Reviewing a minibinder against a Trichoderma Kp4 domain protein

The target is a killer toxin Kp4 domain-containing protein from Trichoderma.

Target sequence: MQFFAVLPLLYTTAAALGINCRGNANCVGTPECRLADLILQVSQQDPSTSYSPGQHIACCGIPGGNICAFTQGISNSITAGEALGMLQGLSAHGCGQCGSIPFKDNNVAEGQLTVNWTDH

Starting binder: SLDEEFARLMRLYIKDLEEMIRELINKIELYERLLRAGGSPRIRGRLIKLPEAIREAIREIRELIAAIERAIVQYIELRRAQAQQ

A model of the two together, with the target as the first chain:
């Protein structure tokens, strides 16, 4: 019986699905809304405030739309306190505006907090 | 099973790659539009930043392709090991 038959594929490839600073082209050169601005907004919320899957947690405006934080790929709500920690994780990674951070196992396929442009 | 896990991983990588290519194309199209529009300090600021964002997007796509290649090699080795049981 060989151990590792199931786990190694997931372990060795997790970095490619991990925390990233990707986003819409409207995230580029739009200093009106920075990740730091979203972090400030969420830091001022009651940490127990609950957000449904996909609900916008914070937004700030740019010409033509907004850059917002929201969850993807989960069925559970999260709190503002949890969102704050994840947004701070994006900032610590080096993201200036947009990006995604997975909830677990450095794997966005298991659900993520996303900061990206929206038209509303 | 090993085959089911590999197929799931490959589908996730392909989905991610498709999204990355779409975002790259959108950045290139935005760059072209802003070149035609010209002039304002805001447009010029975006034109300065877009080439590096495009290069970063390409770098990330190459990294995902390399991860896919590694996963394929690992899958082949694991299949070979299972066949030796």

All structures and binding outcomes here are computed predictions, and none comes from an experiment.

Round 1 makes Y13T/L30I/K49I in the binder. Tyr13 hydrogen-bonds to the backbone of target Thr13 and lies against target Leu17, Leu30 meets target Ala25, and Lys49 grazes target Val28 and Gly29. The variant is predicted to bind far worse than the starting design and has no reliable placement. Shortening Tyr13 may contribute, but the three effects cannot be separated.

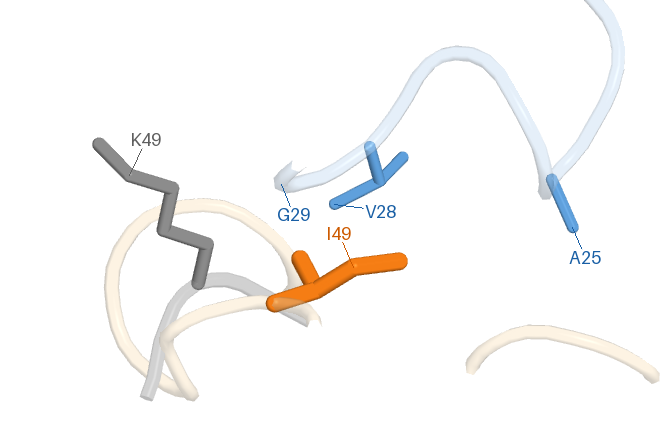
K49I overlaid on the earlier pose, with the old side chain gray, the new one orange, and target Ala25, Val28 and Gly29 blue. These views use one predicted model apiece and draw its polar contacts as dashes; the text counts only contacts that most of the models share.

Round 2 tries L2V/K27L/K49G. Leu2 has no steady partner and Lys49 is peripheral, while Lys27 hydrogen-bonds to the backbone of target Gly23 and rests on target Ala25. The set is computed to be highly unfavorable, with no dependable pose. Leucine cannot replace the lysine's hydrogen bond, which is one plausible cause.

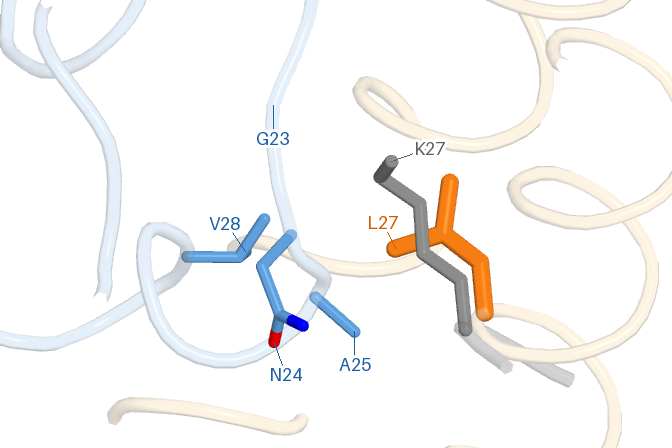
K27L beside target Gly23, Asn24, Ala25 and Val28.

Round 3, R42K, alters an arginine that forms a salt bridge with target Glu32 and leans on target Pro63. It is predicted to be tolerated, without gain. The lysine only brushes both partners, the pose shifts, and binder Asp16 loses its salt bridge to target Arg22. Retaining the positive charge may soften these losses.

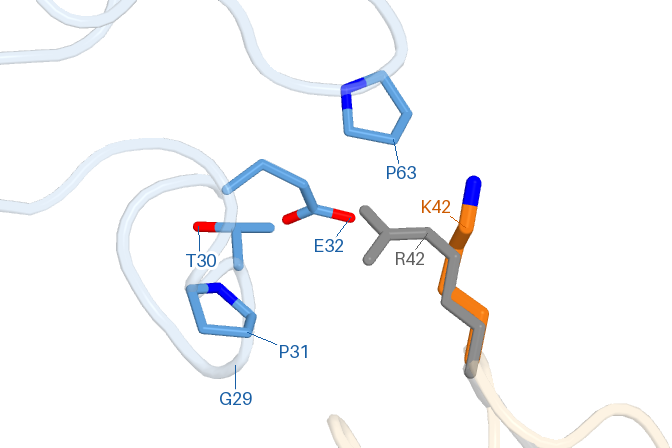
R42K near target Glu32 and Pro63.

Round 4 combines R8L/K27N/A71N. Lys27 holds target Gly23 and Ala25, Arg8 has no steady contact, and Ala71 skims target Thr13. This is expected to be a much weaker binder, and its position on the target is uncertain. Asparagine can donate a hydrogen bond, but at position 27 it may be too short to reach.

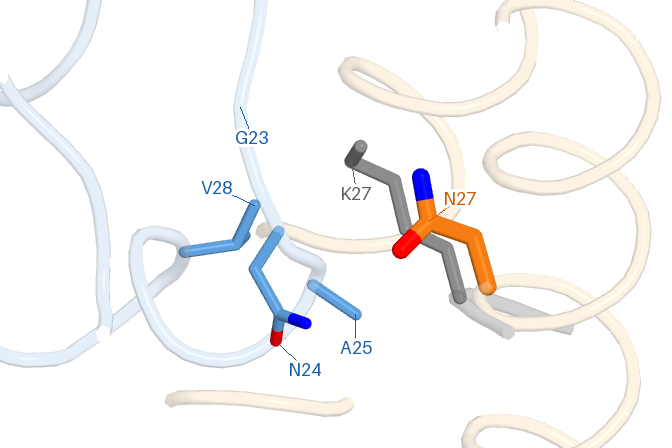
K27N with target Gly23, Asn24 and Ala25.

Round 5 changes that same contact with target Gly23 and Ala25 through K27F alone. The substitution is predicted to be severely damaging, and no convincing complex forms. This isolates Lys27 as important, probably because its long chain covers the alanine while its amine reaches a backbone carbonyl.

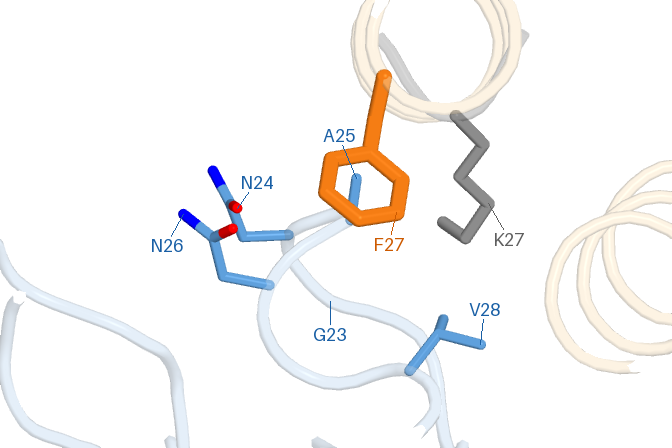
K27F overlaid on the earlier pose near target Gly23 and Ala25.

Round 6 introduces Y13M/A71I/Q74H. Tyr13 engages target Thr13 and Leu17, while Ala71 and Gln74 lightly touch target Thr13 and Leu9, respectively. Predicted binding is about unchanged, so the starting design remains the incumbent. Met13 keeps the contact with target Leu17 without the hydrogen bond, His74 settles on target Leu10, and Ile71 makes only glancing contacts. The tyrosine's bond seems dispensable, at least in this combination.

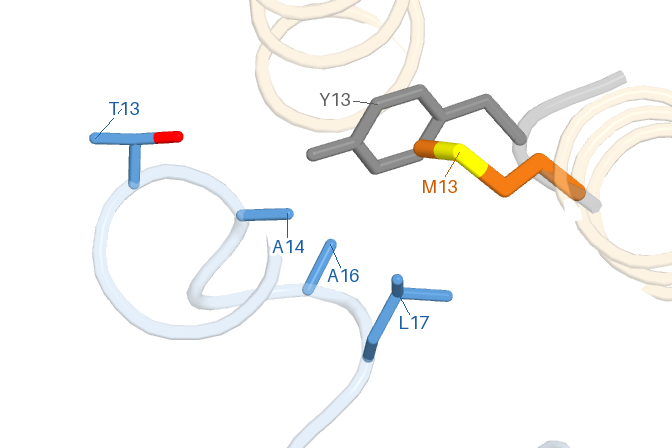
Y13M beside target Thr13 and Leu17.

Round 7, G45Y, puts a ring on the binder's second helix, where glycine has no steady contact. The variant is predicted to bind better and becomes the incumbent. Tyr45 lies against Gly29 and Pro31 in a target loop. Exposed glycine backbone and a proline ring both suit a flat aromatic side chain, which likely explains the gain.

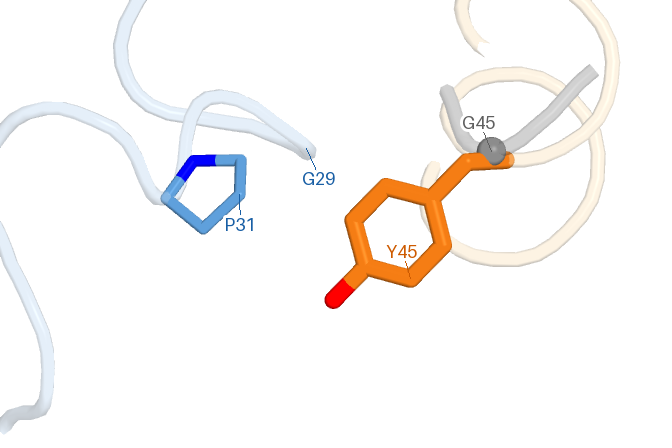
G45Y with target Gly29 and Pro31.

Round 8 applies R42Y to the new incumbent, replacing the partner of target Glu32 and Pro63. The change is expected to hurt. Tyr42 touches both residues but cannot form the salt bridge, suggesting that charge matters here. A hydrogen bond that the incumbent makes from Gln74 to target Thr12 also disappears.

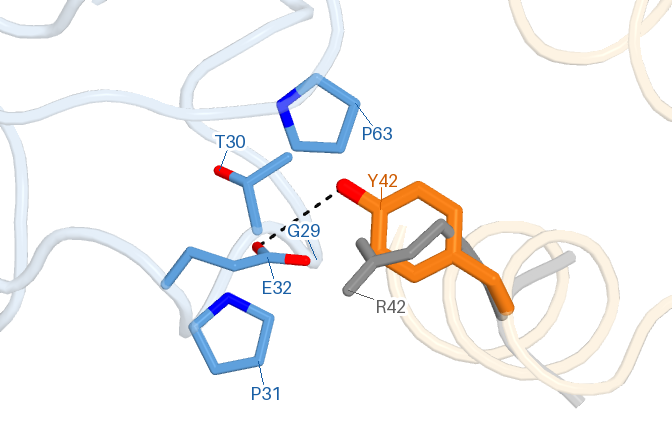
R42Y beside target Glu32 and Pro63.

Round 9 makes N26V at a position just within reach of target Ala25. It is computed to be unfavorable. Valine's contact is equally faint, and although binder Gln74 again loses its hydrogen bond, the contacts give no clear explanation.

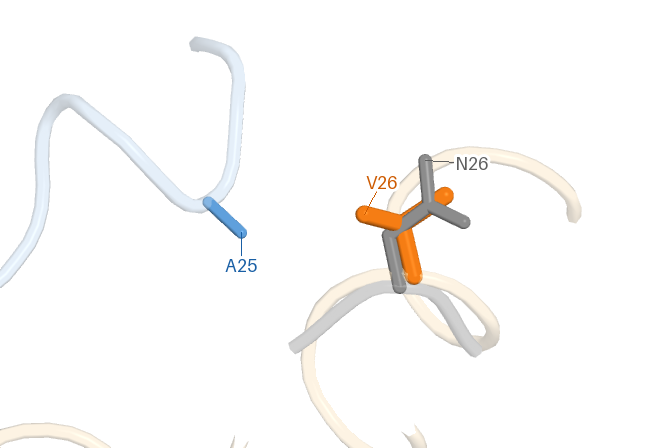
N26V near target Ala25.

Round 10, E5Q, neutralizes a glutamate with no steady target partner. The predicted effect is negligible. Gln5 is likewise unengaged, so this charge appears to matter little.

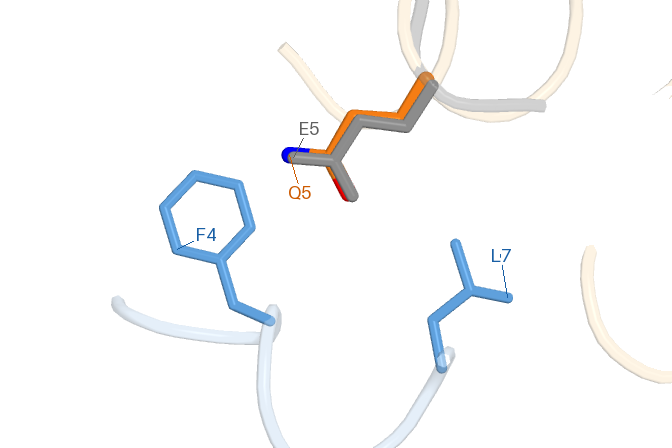
E5Q near target Phe4 and Leu7.

Round 11 tests R8Y/L50K/L78F. In the incumbent, Arg8 forms a salt bridge with target Glu110, Leu50 covers target Val28, and Leu78 meets target Val6. The combination is expected to hurt badly and yields no trustworthy pose. Placing a charge against the nonpolar target Val28 could be costly, though either other substitution may share the blame.

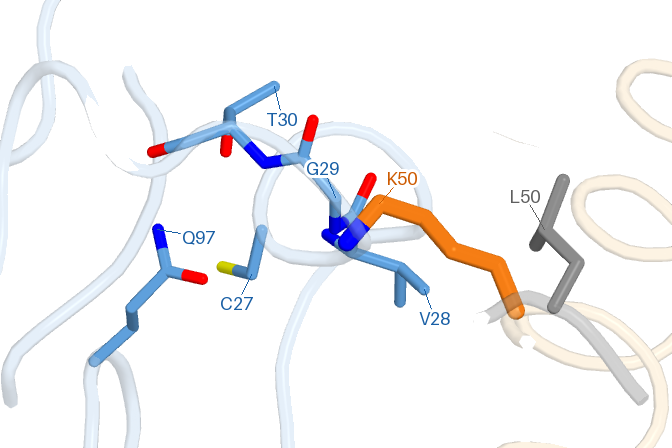
L50K overlaid on the earlier pose near target Val28, Gly29 and Thr30.

Round 12 brings E23R/K27R/L64F. Glu23 skirts target Gly23 through Ala25, Lys27 bonds to that stretch, and Leu64 currently has no steady contact. The design is predicted to bind much worse, with no settled placement. Positive charge at position 27 is not enough in this combination; two arginines a helical turn apart may crowd or repel each other.

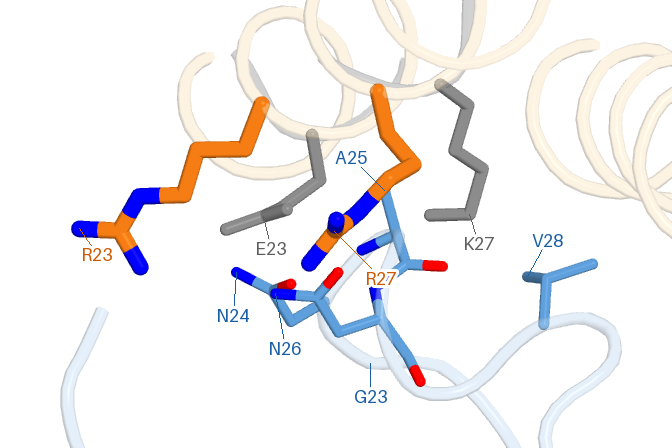
K27R and E23R overlaid on the earlier pose beside target Gly23, Asn24 and Ala25.

Round 13, A67F, enlarges an alanine that grazes target Ala16. It is computed to be roughly neutral. In a shifted pose, Phe67 contacts target Leu9, Thr12, Thr13 and Ala14, and binder Leu64 and Ala71 also gain packing. Binder Asp16 and Gln74 lose their polar links, however, which may cancel the benefit.

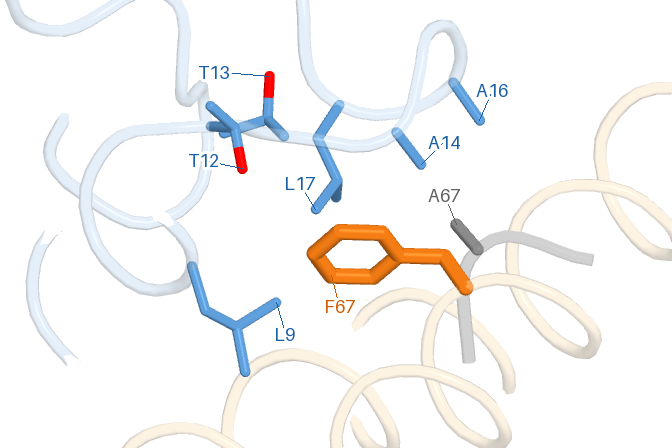
A67F among target Leu9, Thr12, Thr13 and Ala14.

Round 14 makes R42Y/Y45H/L64M. Arg42 pairs with target Glu32, Tyr45 covers target Gly29 and Pro31, and Leu64 is unengaged. Together the substitutions are predicted to be very damaging. Tyr42 meets target Thr30 and Pro63 without a salt bridge, and His45 keeps only target Gly29. Weakening both loop contacts probably outweighs the new packing, including that of Met64 on target Ala16 and Leu17.

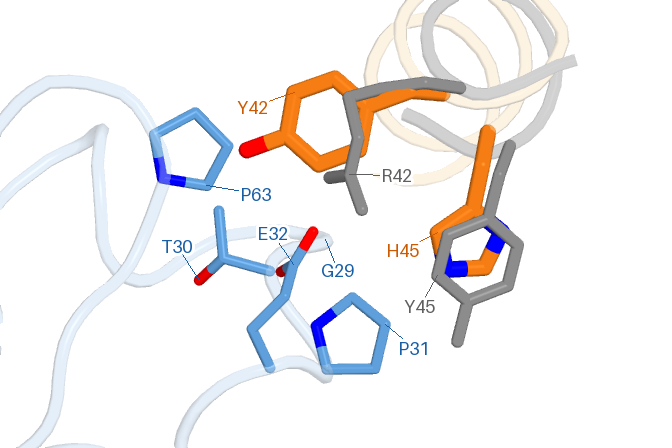
R42Y and Y45H with target Gly29, Pro31, Glu32 and Pro63.

Round 15 tries R42Y/E60D/A71L. Arg42 engages target Glu32 and Pro63, Glu60 rests against target Arg22, and Ala71 skims target Thr13. The variant is expected to bind about as well as the incumbent. The pose moves, Tyr42 retains target Pro63, and Asp60 forms a salt bridge to target Arg22 as binder Asp16 loses its own. Binder Leu71, Leu2 and Leu9 all reach target Leu10, perhaps offsetting the cost of R42Y.

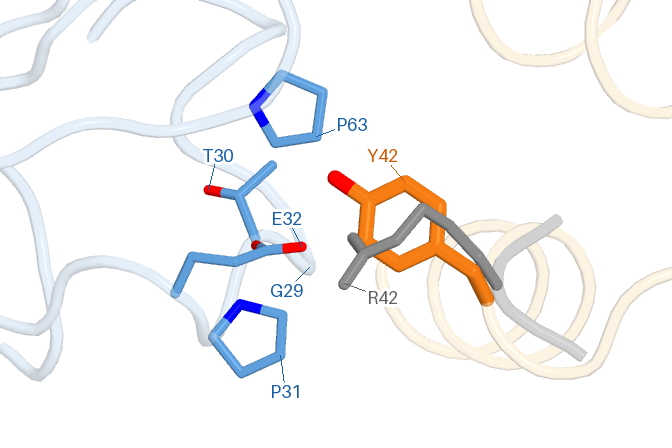
R42Y near target Thr30, Glu32 and Pro63.

Round 16, E19K, reverses a charge that has no steady target contact. It is predicted to be tolerated, with no advantage. Lys19 also stays clear of the target. Binder Gln74 loses its bond to target Thr12 here too, suggesting that this bond contributes little.

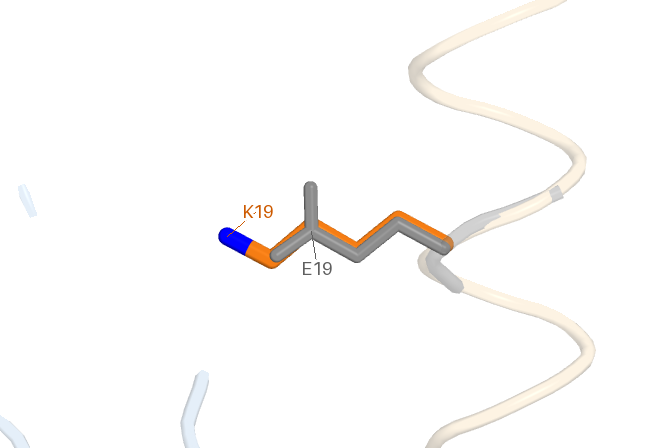
E19K, with no target residue close enough to draw.

Round 17 combines R8E/E23M/E60I. Arg8 pairs with target Glu110, Glu23 borders target Gly23 through Ala25, and Glu60 touches target Arg22. The result is computed to be strongly unfavorable, and no reliable pose emerges. Repulsion from target Glu110 and the loss of an acid beside target Arg22 are both possible causes.

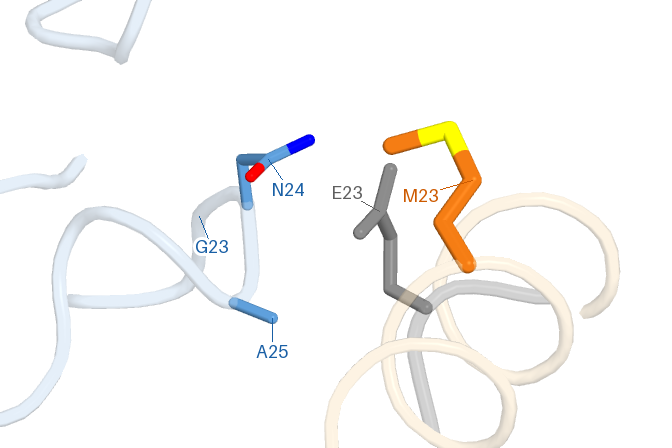
E23M overlaid on the earlier pose near target Gly23, Asn24 and Ala25.

Round 18, L9V, trims a leucine in faint contact with target Thr13 and Leu17. It is expected neither to help nor to hurt. Val9 has no steady partner, and there was apparently little to lose.

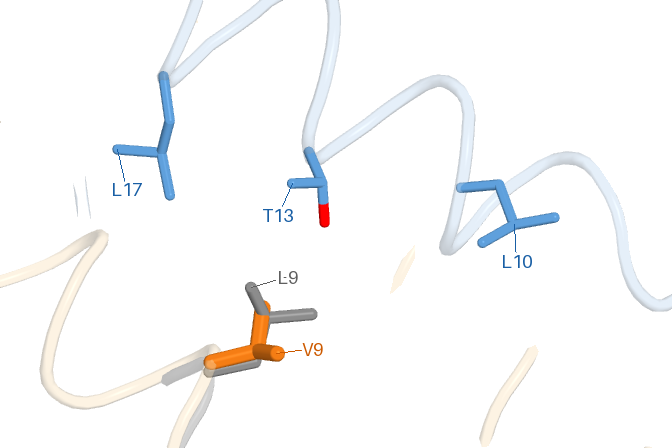
L9V near target Leu10, Thr13 and Leu17.

Round 19 introduces D16E/N26S/L30V. Asp16 forms a salt bridge with target Arg22, while Asn26 grazes target Ala25 and Leu30 rests on it. The set is predicted to be advantageous and is kept. Glu16 preserves the bridge and adds contact with target Leu17, while Ser26 and Val30 keep their predecessors' contacts. The pose shifts, bringing binder Glu23 against target Gly23 and binder Arg46 against target Thr30, and the binder's Gln74 hydrogen bond is lost. A longer acid and smaller side chains near target Ala25 may seat the helix better, but no single substitution can be credited.

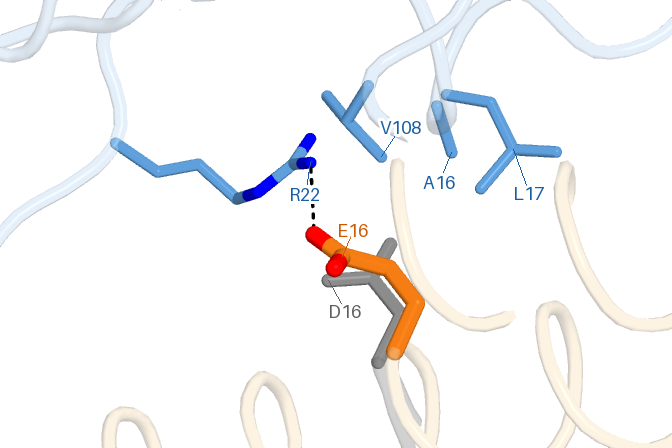
D16E with target Leu17 and Arg22.

The best design carries D16E/N26S/L30V/G45Y. It has a confidently modelled interface and is predicted to bind far better than the starting design.

Final binder: SLDEEFARLMRLYIKELEEMIRELISKIEVYERLLRAGGSPRIRYRLIKLPEAIREAIREIRELIAAIERAIVQYIELRRAQAQQ

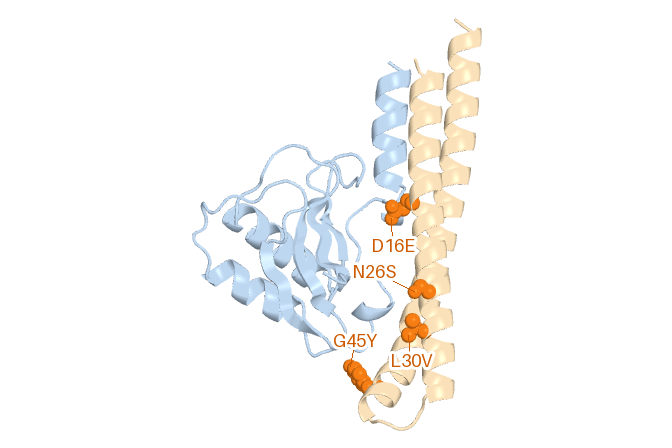
The whole final complex, with the target pale blue, the binder pale orange, and side chains that differ from the start as orange spheres.

The predictions favor a binder that holds the target from Arg22 to Glu32. The clearest preferences are for binder Lys27 to reach the backbone of target Gly23, an aromatic Tyr45 over target Gly29 and Pro31, and a positive side chain at binder position 42 beside target Glu32. With less direct support, they favor acids at binder positions 16 and 60 around target Arg22, a nonpolar Leu50 on target Val28, and compact residues at 26 and 30. Binder Arg46 hydrogen-bonds to the backbone of target Ala25 and Val28, though no round tests it.

The predictions argue against replacing Lys27, removing the charge at 42 without compensation, or putting valine at 26. Binder positions 5, 9 and 19 tolerate the substitutions tried, while larger side chains at 67 and 71 add contact with the target's N-terminal stretch without improving predicted binding.